# Antibody Fv design against a TerB family protein

The target was a TerB family tellurite resistance protein from a Cytophagales bacterium.

Target sequence: MFELFESKKTKQIQKHLRNMVILGASDGQLQQTEKEILLKIGTRHGLKKSAIEKIMANPGHKHLPLGKNNEERFQQVYDMVEMTLSDGIAHETELHFCVEMAEKLGFQKSVVGLLIRKISLSIIEGTDKETIKKEVIALLPSFAL

Starting Fv, numbered sequentially along each chain: VH: EVKLEESGGGLVQPGGSMKLSCAASGFNLKKYKIDWVRQSPEKGLEWVAEIHSKSRNYAIHYAESVKGRFTVSRDDSKSSVYLQMNSLRAEDTGIYYCSGPLKDYWGQGTLVTVSA VL: QVVLTQSPGIMSASPGEKVTITCSASSSVEYIYWFQQKPGTSPKLWIYSTKFLASGVPARFRGSGSGTSYSLTISRMEAEDAATYYCQQSDSLPPTFGGGTKLEIK

The two are predicted to dock like this:
């Protein structure tokens, strides 16, 4: 049971990493700095370097569409932030990377930093996901998606 | 609400020792790095030390000016970080802050005065 | 270690005036952080990752720069903006702060 749970968690981690690779490559090839950040995030979640490099080499889709409604948009951003913050290390460069990925996903540049920051601080403070979702969704129209 | 609260400061003679505490509440301290930063009129803000979480093997780094004299430690079960200061010098005088995740959380500081 | 040099050390500005504070690094850094501090209080994160405003920071503030040259700009000075501003890098150990810029209201 624990090993099956670990396999499902690993697949979920790989899915989120693949989504970030798709976003990073949406305007062309991944930049070297983006590759380095993705390797760092994936390794922190227990993925082997070879598995991460395989994902980066074969991203699949050309782009990842912005969610059709505010719940999907929240989930997309929340997953990126939660993956960045897992293992309890909040690195400034990785949060900046999250902001860049959200911009490529379709969020407005002028306010996306405040959105990512609010989710990050709420997770650090231990706010439950449903409360975070309600607060963030209330802000999404203000961010002019 | 995240709160960091420093304590243990006061007056101490040169060559003396003092232990500062940083009590954390409102977040899971064991997941995050904590920094000690001090401030004086002469030097402004000066980073002193950091202690990483267990996931980074509790890695510790010190400013060169305090290395060998100061020791940082943490007790995640008490949600606390400590700064043991030995062989104190006049230039160690200042307000000592602990700083939390994302540089966003700071305590109110505790004053350390090293004076003959 | 990376030395951050802020300029000016102290300045005054009238309400409505544009203010620019600079932070020069002795070697290239990727990100600069700005802190605001008022007397008797702790530093507050003001701008993170060079250009993003921290929570509650007014939109009149802007951060910019790259490499060794960074700035904090206030488009229209207000009395509440009077404070000391510090830049910080933490790309390389040790993390270092600038010497501060004391901004006063005329």
């Amino acid at each position: 049971m624990f090993e099956l749970f670990e396999s499902k968690k690993t697949k979920q981690i790989q899915k989120h990493l693949r989504n970030m690779v798709i976003l990073g490559a949406s305007d062309g090839q991944l930049q070297q700095t983006e590759k380095e950040i993705l390797l760092k995030i994936g390794t922190r979640h227990g993925l082997k370097k070879s598995a991460i490099e395989k994902i980066m080499a074969n991203p699949g889709h050309k782009h990842l569409p912005l969610g059709k409604n505010n719940e999907e948009r929240f989930q997309q951003v929340y997953d990126m932030v939660e993956m960045t913050l897992s293992d309890g290390i909040a690195h400034e460069t990785e949060l900046h990377f999250c902001v860049e990925m959200a911009e490529k996903l379709g969020f407005q540049k002028s306010v996306v930093g405040l959105l990512i920051r609010k989710i990050s601080l709420s997770i650090i403070e231990g706010t439950d996901k449903e409360t975070i979702k309600k607060e963030v969704i209330a802000l999404l129209p203000s961010f002019a998606l | 609400e995240v709160k960091l609260e420093e304590s243990g400061g006061g007056l101490v003679q040169p060559g003396g020792s003092m232990k500062l505490s940083c009590a954390a509440s409102g977040f899971n301290l064991k997941k995050y790095k904590i920094d000690w930063v001090r401030q004086s009129p002469e030097k402004g803000l000066e980073w002193v030390a950091e202690i990483h979480s267990k996931s980074r093997n509790y890695a510790i780094h010190y400013a060169e000016s305090v290395k060998g004299r100061f020791t940082v430690s943490r007790d995640d079960s008490k949600s606390s970080v400590y700064l043991q200061m030995n062989s104190l010098r006049a230039e160690d005088t200042g307000i000592y802050y602990c700083s939390g995740p994302l540089k966003d959380y700071w305590g109110q500081g505790t004053l350390v005065t090293v004076s003959a | 270690q990376v030395v951050l040099t802020q300029s000016p050390g102290i300045m005054s500005a009238s309400p409505g005036e544009k203010v620019t504070i600079t932070c020069s690094a002795s070697s290239s850094v990727e990100y600069i952080y700005w802190f605001q501090q008022k007397p008797g209080t702790s530093p507050k994160l003001w701008i993170y990752s060079t250009k993003f405003l921290a929570s509650g920071v007014p939109a009149r503030f802007r951060g910019s720069g790259s490499g060794t040259s960074y700035s904090l700009t206030i488009s229209r000075m207000e009395a509440e903006d009077a404070a000391t501003y510090y830049c910080q890098q933490s790309d390389s150990l040790p993390p270092t702060f600038g010497g501060g810029t004391k901004l006063e209201i005329k």

All structures and outcomes here come from computation, and none is a measured affinity.

Mutant 1. Heavy-chain F27L/S53T with light-chain Y48R ranked far worse than the starting template. In the template, heavy-chain F27 (CDR-H1) lay against target I124, and S53 (CDR-H2) grazed target D87. Light-chain Y48, a framework residue, rested on target R117 and hydrogen-bonded to the backbone of target G113. The mutant had no reliable pose, so repulsion between the new arginine and R117 is only a possible cause.

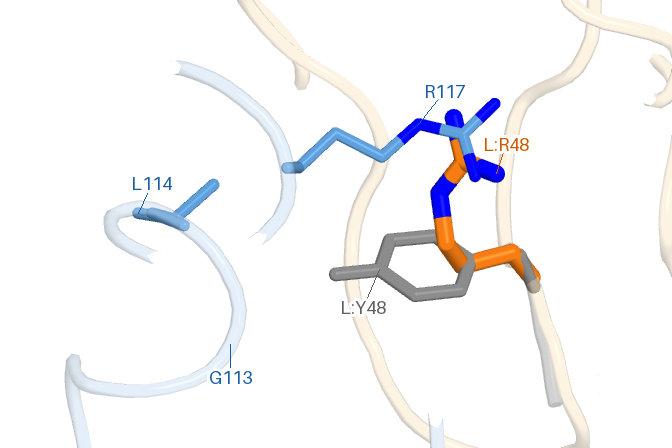
Light-chain Y48R overlaid on the template's pose near target G113, L114 and R117, with the old side chain gray, the new one orange and target residues blue. Throughout, dashed lines are the polar contacts of just the one model drawn; a bond that most other predictions lack is treated as absent in the text.

Mutant 2. Predicted binding was far weaker with light-chain S49K/F52Y, both in CDR-L2. S49 had sat against target H96, and F52 against target V99 and G113. A long, charged lysine may fit poorly in a serine's place, but the mutant could not be placed with confidence and neither mutation was tested alone.

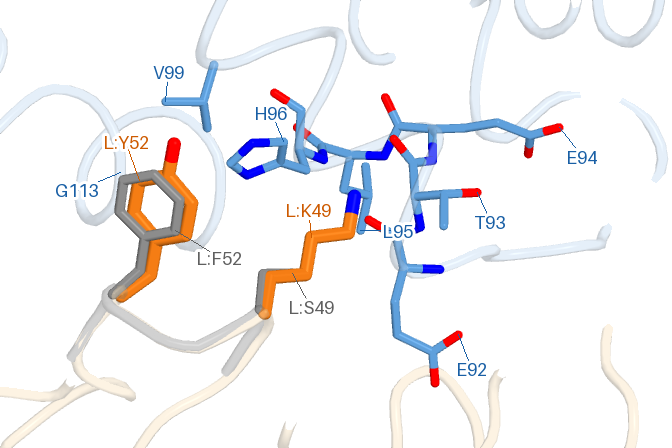
Light-chain S49K/F52Y overlaid on the template's pose near target H96, V99 and G113.

Mutant 3. Light-chain Y31L/Y48D ranked worse. In CDR-L1, the leucine kept the tyrosine's contact with target H96 but not with T93. D48 formed a salt bridge to target R117 and gave up the bond to G113. Heavy-chain L102 (CDR-H3) lost its backbone hydrogen bond to R117, while new contacts joined it to target S120 and heavy-chain H52 to target D87. The salt bridge apparently did not make up for the losses.

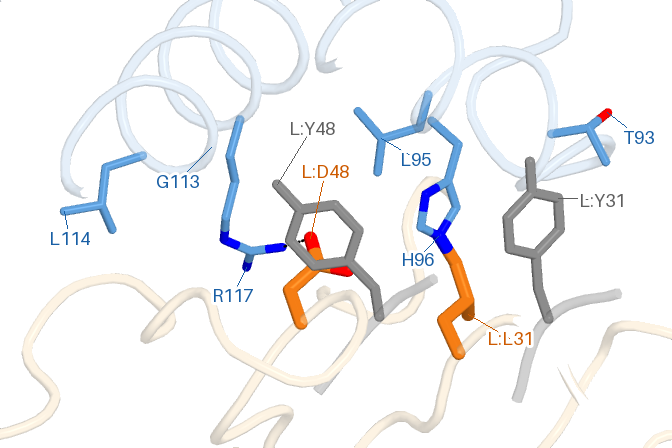
Light-chain Y31L/Y48D with target T93, H96, G113 and R117.

Mutant 4. Heavy-chain S53Y/P101L/L102N ranked far worse and yielded no trustworthy pose. P101 and L102 in CDR-H3 had both leaned on target I124. Removing the proline's rigidity and making its neighbour polar could have disrupted that hydrophobic contact, although the bulky tyrosine in CDR-H2 may also have mattered.

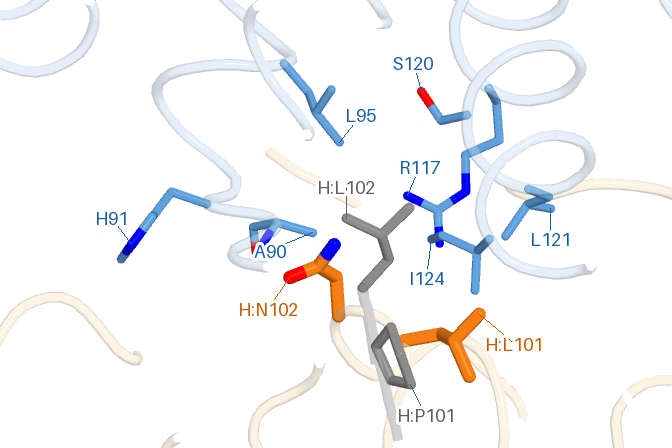
Heavy-chain P101L/L102N overlaid on the template's pose near target L95, R117, L121 and I124.

Mutant 5. With heavy-chain Y32E/R56K, predicted binding was much weaker. Y32 (CDR-H1) had covered target G88 and I124, a nonpolar surface ill suited to glutamate. R56 (CDR-H2) had touched target I89 and hydrogen-bonded to H91, close to the like charge of target R44, and lysine retained that positive charge. The pose was too uncertain to show what either new residue did.

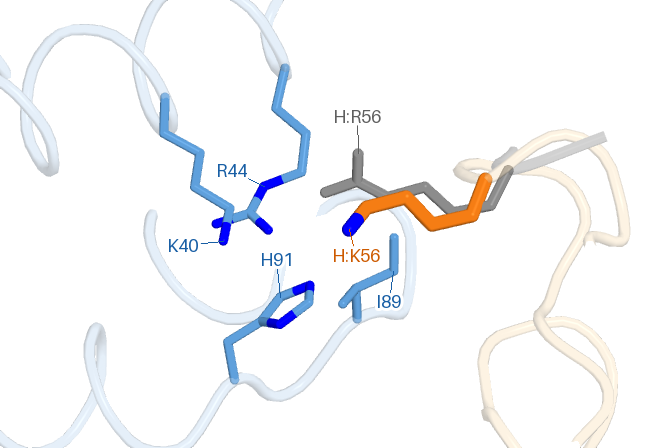
Heavy-chain R56K overlaid on the template's pose near target R44, I89 and H91.

Mutant 6. Heavy-chain R56Q with light-chain Y48F ranked better and became the template. Q56 made no consistent target contact in this model, but it removed the positive charge near target R44. F48 lacked the hydroxyl for bonding to target G113 and instead lay across G113, L114 and R117. Light-chain S49 gained a hydrogen bond to target H96, and light-chain Y31 left target T93. Reduced repulsion, better ring packing or both could explain the gain.

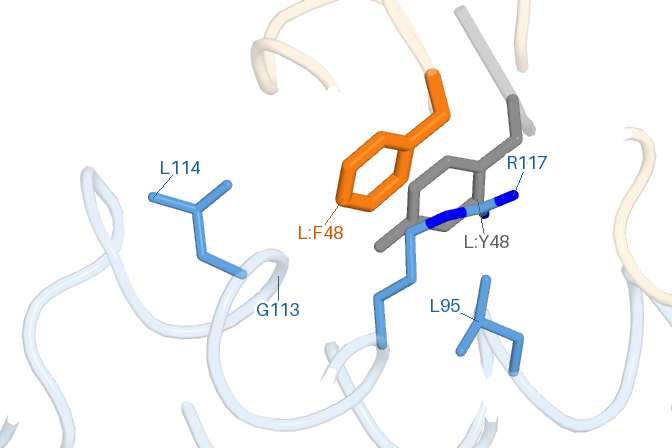
Light-chain Y48F with target G113, L114 and R117.

Mutant 7. Predicted binding was stronger with heavy-chain D104E and light-chain E30K, and both were carried forward. E104 (CDR-H3) kept the aspartate's salt bridge to target R117 and its contact with L121. Light-chain position 30 (CDR-L1), previously without a lasting contact, now brushed target E100. A longer acid or the charge reversal near E100 may have helped, but the contacts changed too little to say.

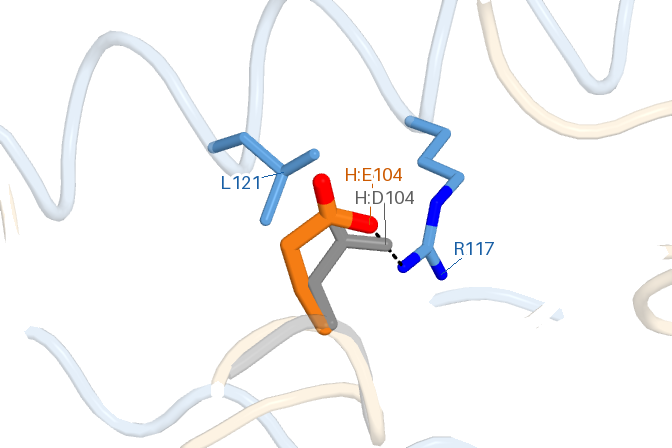
Heavy-chain D104E with target R117 and L121.

Mutant 8. Heavy-chain Y32A with light-chain S90K ranked far worse. The Y32 ring had spanned target G88, I89, A90 and I124, whereas alanine scarcely reached I89. Heavy-chain F27 also came off target I124, and heavy-chain Y105 off L121. K90 (CDR-L3) met target E92 more fully than the serine had, but formed no salt bridge. The lost packing is the likelier cause.

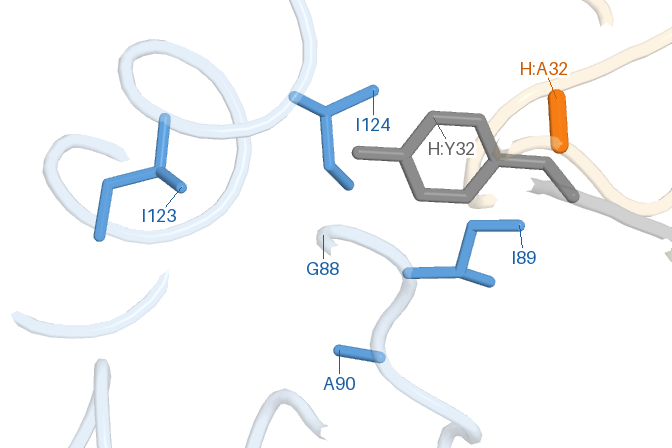
Heavy-chain Y32A with target G88, I89, A90 and I124.

Mutant 9. Light-chain Y31R/F48D weakened predicted binding. R31 only skimmed target T93 and H96, and light-chain S49 lost its hydrogen bond to H96. D48 again paired with target R117, at the cost of the ring's packing on G113, L114 and R117. Together with mutant 3, this suggests that an aromatic ring suits position 48 better than a complementary charge does.

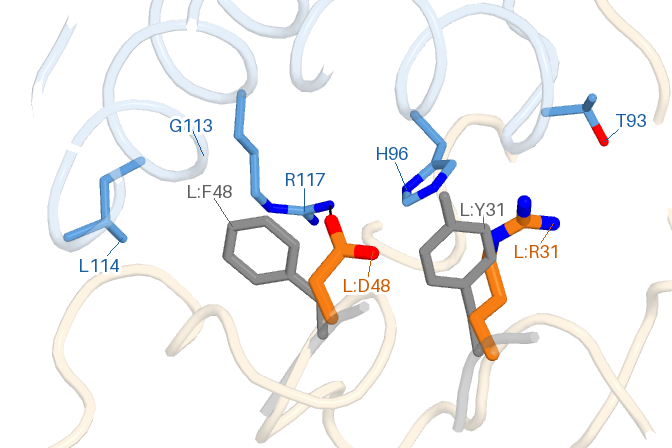
Light-chain Y31R/F48D with target H96, G113, L114 and R117.

Mutant 10. Heavy-chain F27L/L102E with light-chain F52Y ranked far worse, and the pose shifted. L102 had nestled among target A90, L95, L121 and I124. Glutamate kept only L95 and the backbone bond to R117, and brought a negative charge near target E92, a plausible penalty. Heavy-chain L27 and P101 were no longer on I124, and heavy-chain E104 and Y105 lost interactions with target L121 and E125, respectively. The mutant fared poorly despite light-chain Y52 hydrogen-bonding to target E103 and heavy-chain N28 and K31 gaining bonds to E125 and I124.

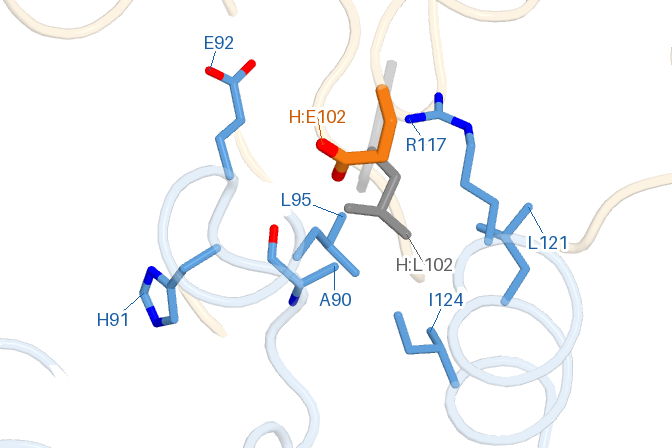
Heavy-chain L102E with target A90, E92, L95, L121 and I124.

Mutant 11. Heavy-chain N28L/L29F with light-chain Y31L ranked better and became the template. In CDR-H1, N28 had hardly reached target I124, whereas L28 packed against I124 and G126 and made a backbone-to-backbone hydrogen bond with I124. Position 29 had no persistent target contact before or after. Heavy-chain F27 gained contact with target E125, and L102 with E92. Light-chain L31 stayed on target H96, though S49 lost its bond there. The fuller cover around I124 probably helped, and Y31L now seems unlikely to have been the main problem in mutant 3.

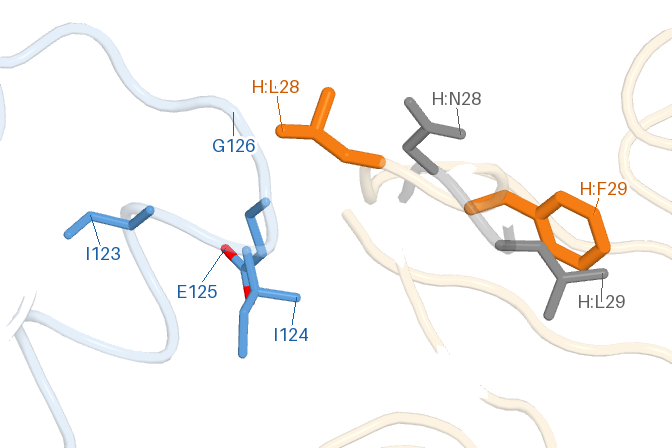
Heavy-chain N28L/L29F with target I124, E125 and G126.

Mutant 12. Predicted binding fell sharply with heavy-chain S53L/E104W and light-chain L53E. W104 touched target L95, R117, S120 and L121 but could not form the salt bridge. Heavy-chain L102 also lost its bond to R117 and its contact with L121. Heavy-chain L53 only grazed the target's D87–I89 loop, while light-chain E53 (CDR-L2) lost a marginal contact with target L114. Added bulk seems to have been a poor substitute for the polar interactions with R117.

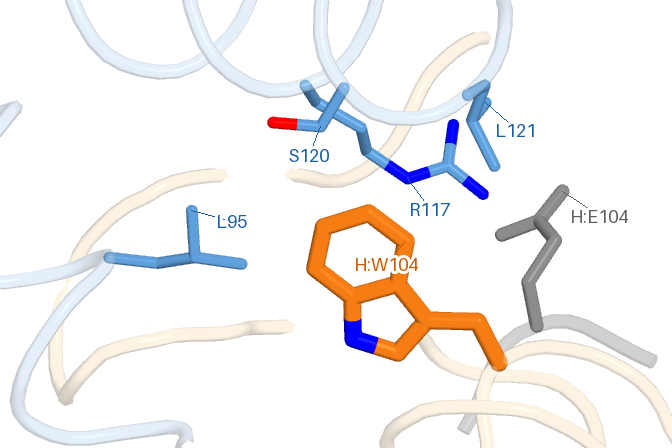
Heavy-chain E104W with target L95, R117, S120 and L121.

Mutant 13. Heavy-chain Y32A/Y105N ranked worse. Alanine again left most of the ring's footprint on target G88–A90 and I124 uncovered. Y105 (CDR-H3) had lain on target L121 and E125 and hydrogen-bonded to E125, and the shorter asparagine kept none of this. Either lost ring could account for the decline.

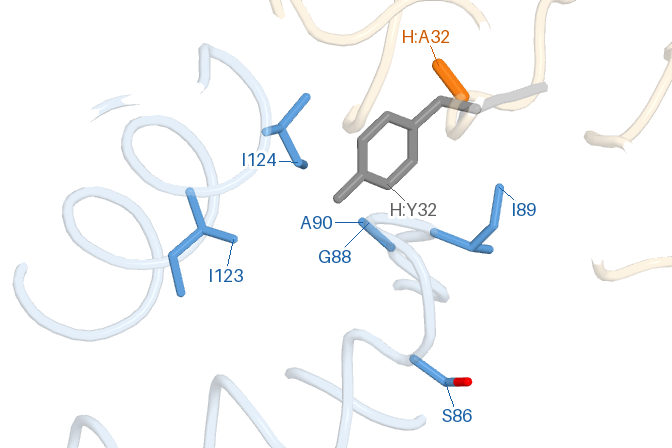
Heavy-chain Y32A with target G88, I89, A90 and I124.

Mutant 14. Heavy-chain S53M/S55P/Y105K gave far weaker predicted binding. M53 reached target I89, but P55 (CDR-H2) lost the serine's hydrogen bond to the backbone of target D87. K105 made no stable contact, despite carrying a charge opposite to target E125. Light-chain Y33 gained a bond to target E92, while heavy-chain F27 left E125. The missing tyrosine ring and a proline-constrained loop are both plausible causes.

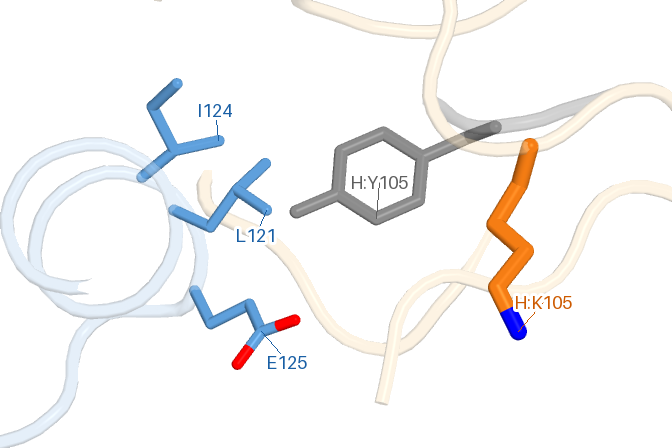
Heavy-chain Y105K with target L121, I124 and E125.

Mutant 15. Heavy-chain S53V/S55R ranked about the same, and the template was retained. V53 lost the serine's slight contacts with target D87 and G88. R55 gave up the hydrogen bond to the D87 backbone and only brushed target S86 and D87. That bond therefore appears dispensable, and its loss alone probably does not explain mutant 14.

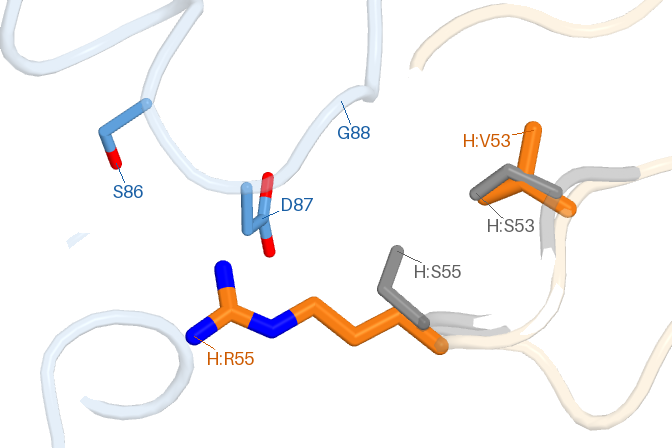
Heavy-chain S53V/S55R with target S86, D87 and G88.

The best design was mutant 11, carrying heavy-chain N28L/L29F/R56Q/D104E and light-chain E30K/Y31L/Y48F. It ranked far better than the start and had a confidently predicted interface.

Final Fv: VH: EVKLEESGGGLVQPGGSMKLSCAASGFLFKKYKIDWVRQSPEKGLEWVAEIHSKSQNYAIHYAESVKGRFTVSRDDSKSSVYLQMNSLRAEDTGIYYCSGPLKEYWGQGTLVTVSA VL: QVVLTQSPGIMSASPGEKVTITCSASSSVKLIYWFQQKPGTSPKLWIFSTKFLASGVPARFRGSGSGTSYSLTISRMEAEDAATYYCQQSDSLPPTFGGGTKLEIK

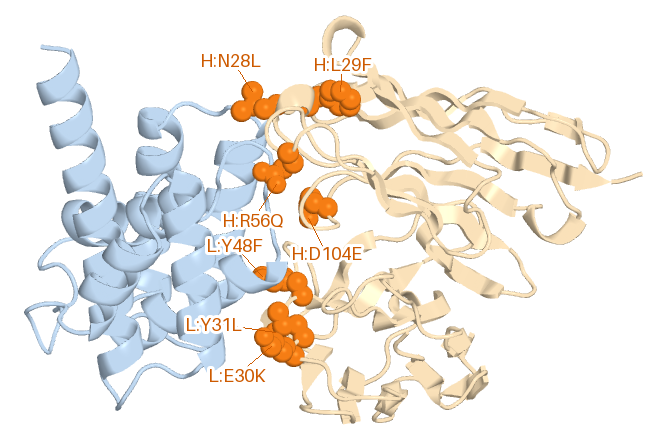
The final complex, with the target pale blue, the binder pale orange and side chains that differ from the start shown as orange spheres.

The predictions favor hydrophobic and aromatic cover around target I124 and L121, supplied by heavy-chain F27, L28, Y32, P101, L102 and Y105. They also favor keeping two salt bridges, from heavy-chain E104 to target R117 and from heavy-chain K103 to target E92, although K103 was never varied. The preferred light chain has an aromatic ring at 48 against target G113 and R117, F52 over V99, and S49 with an uncharged residue at 31 beside H96. A neutral heavy-chain residue 56 appears to suit the region near target R44, while heavy-chain 53 and 55 seem peripheral.

The predictions argue against removing the rings at heavy-chain 27, 32 or 105, making heavy-chain 102 polar, replacing the acid at heavy-chain 104 with bulk, or putting a charge at light-chain 48. Every mutant combined several mutations, so these preferences for individual positions remain inferences.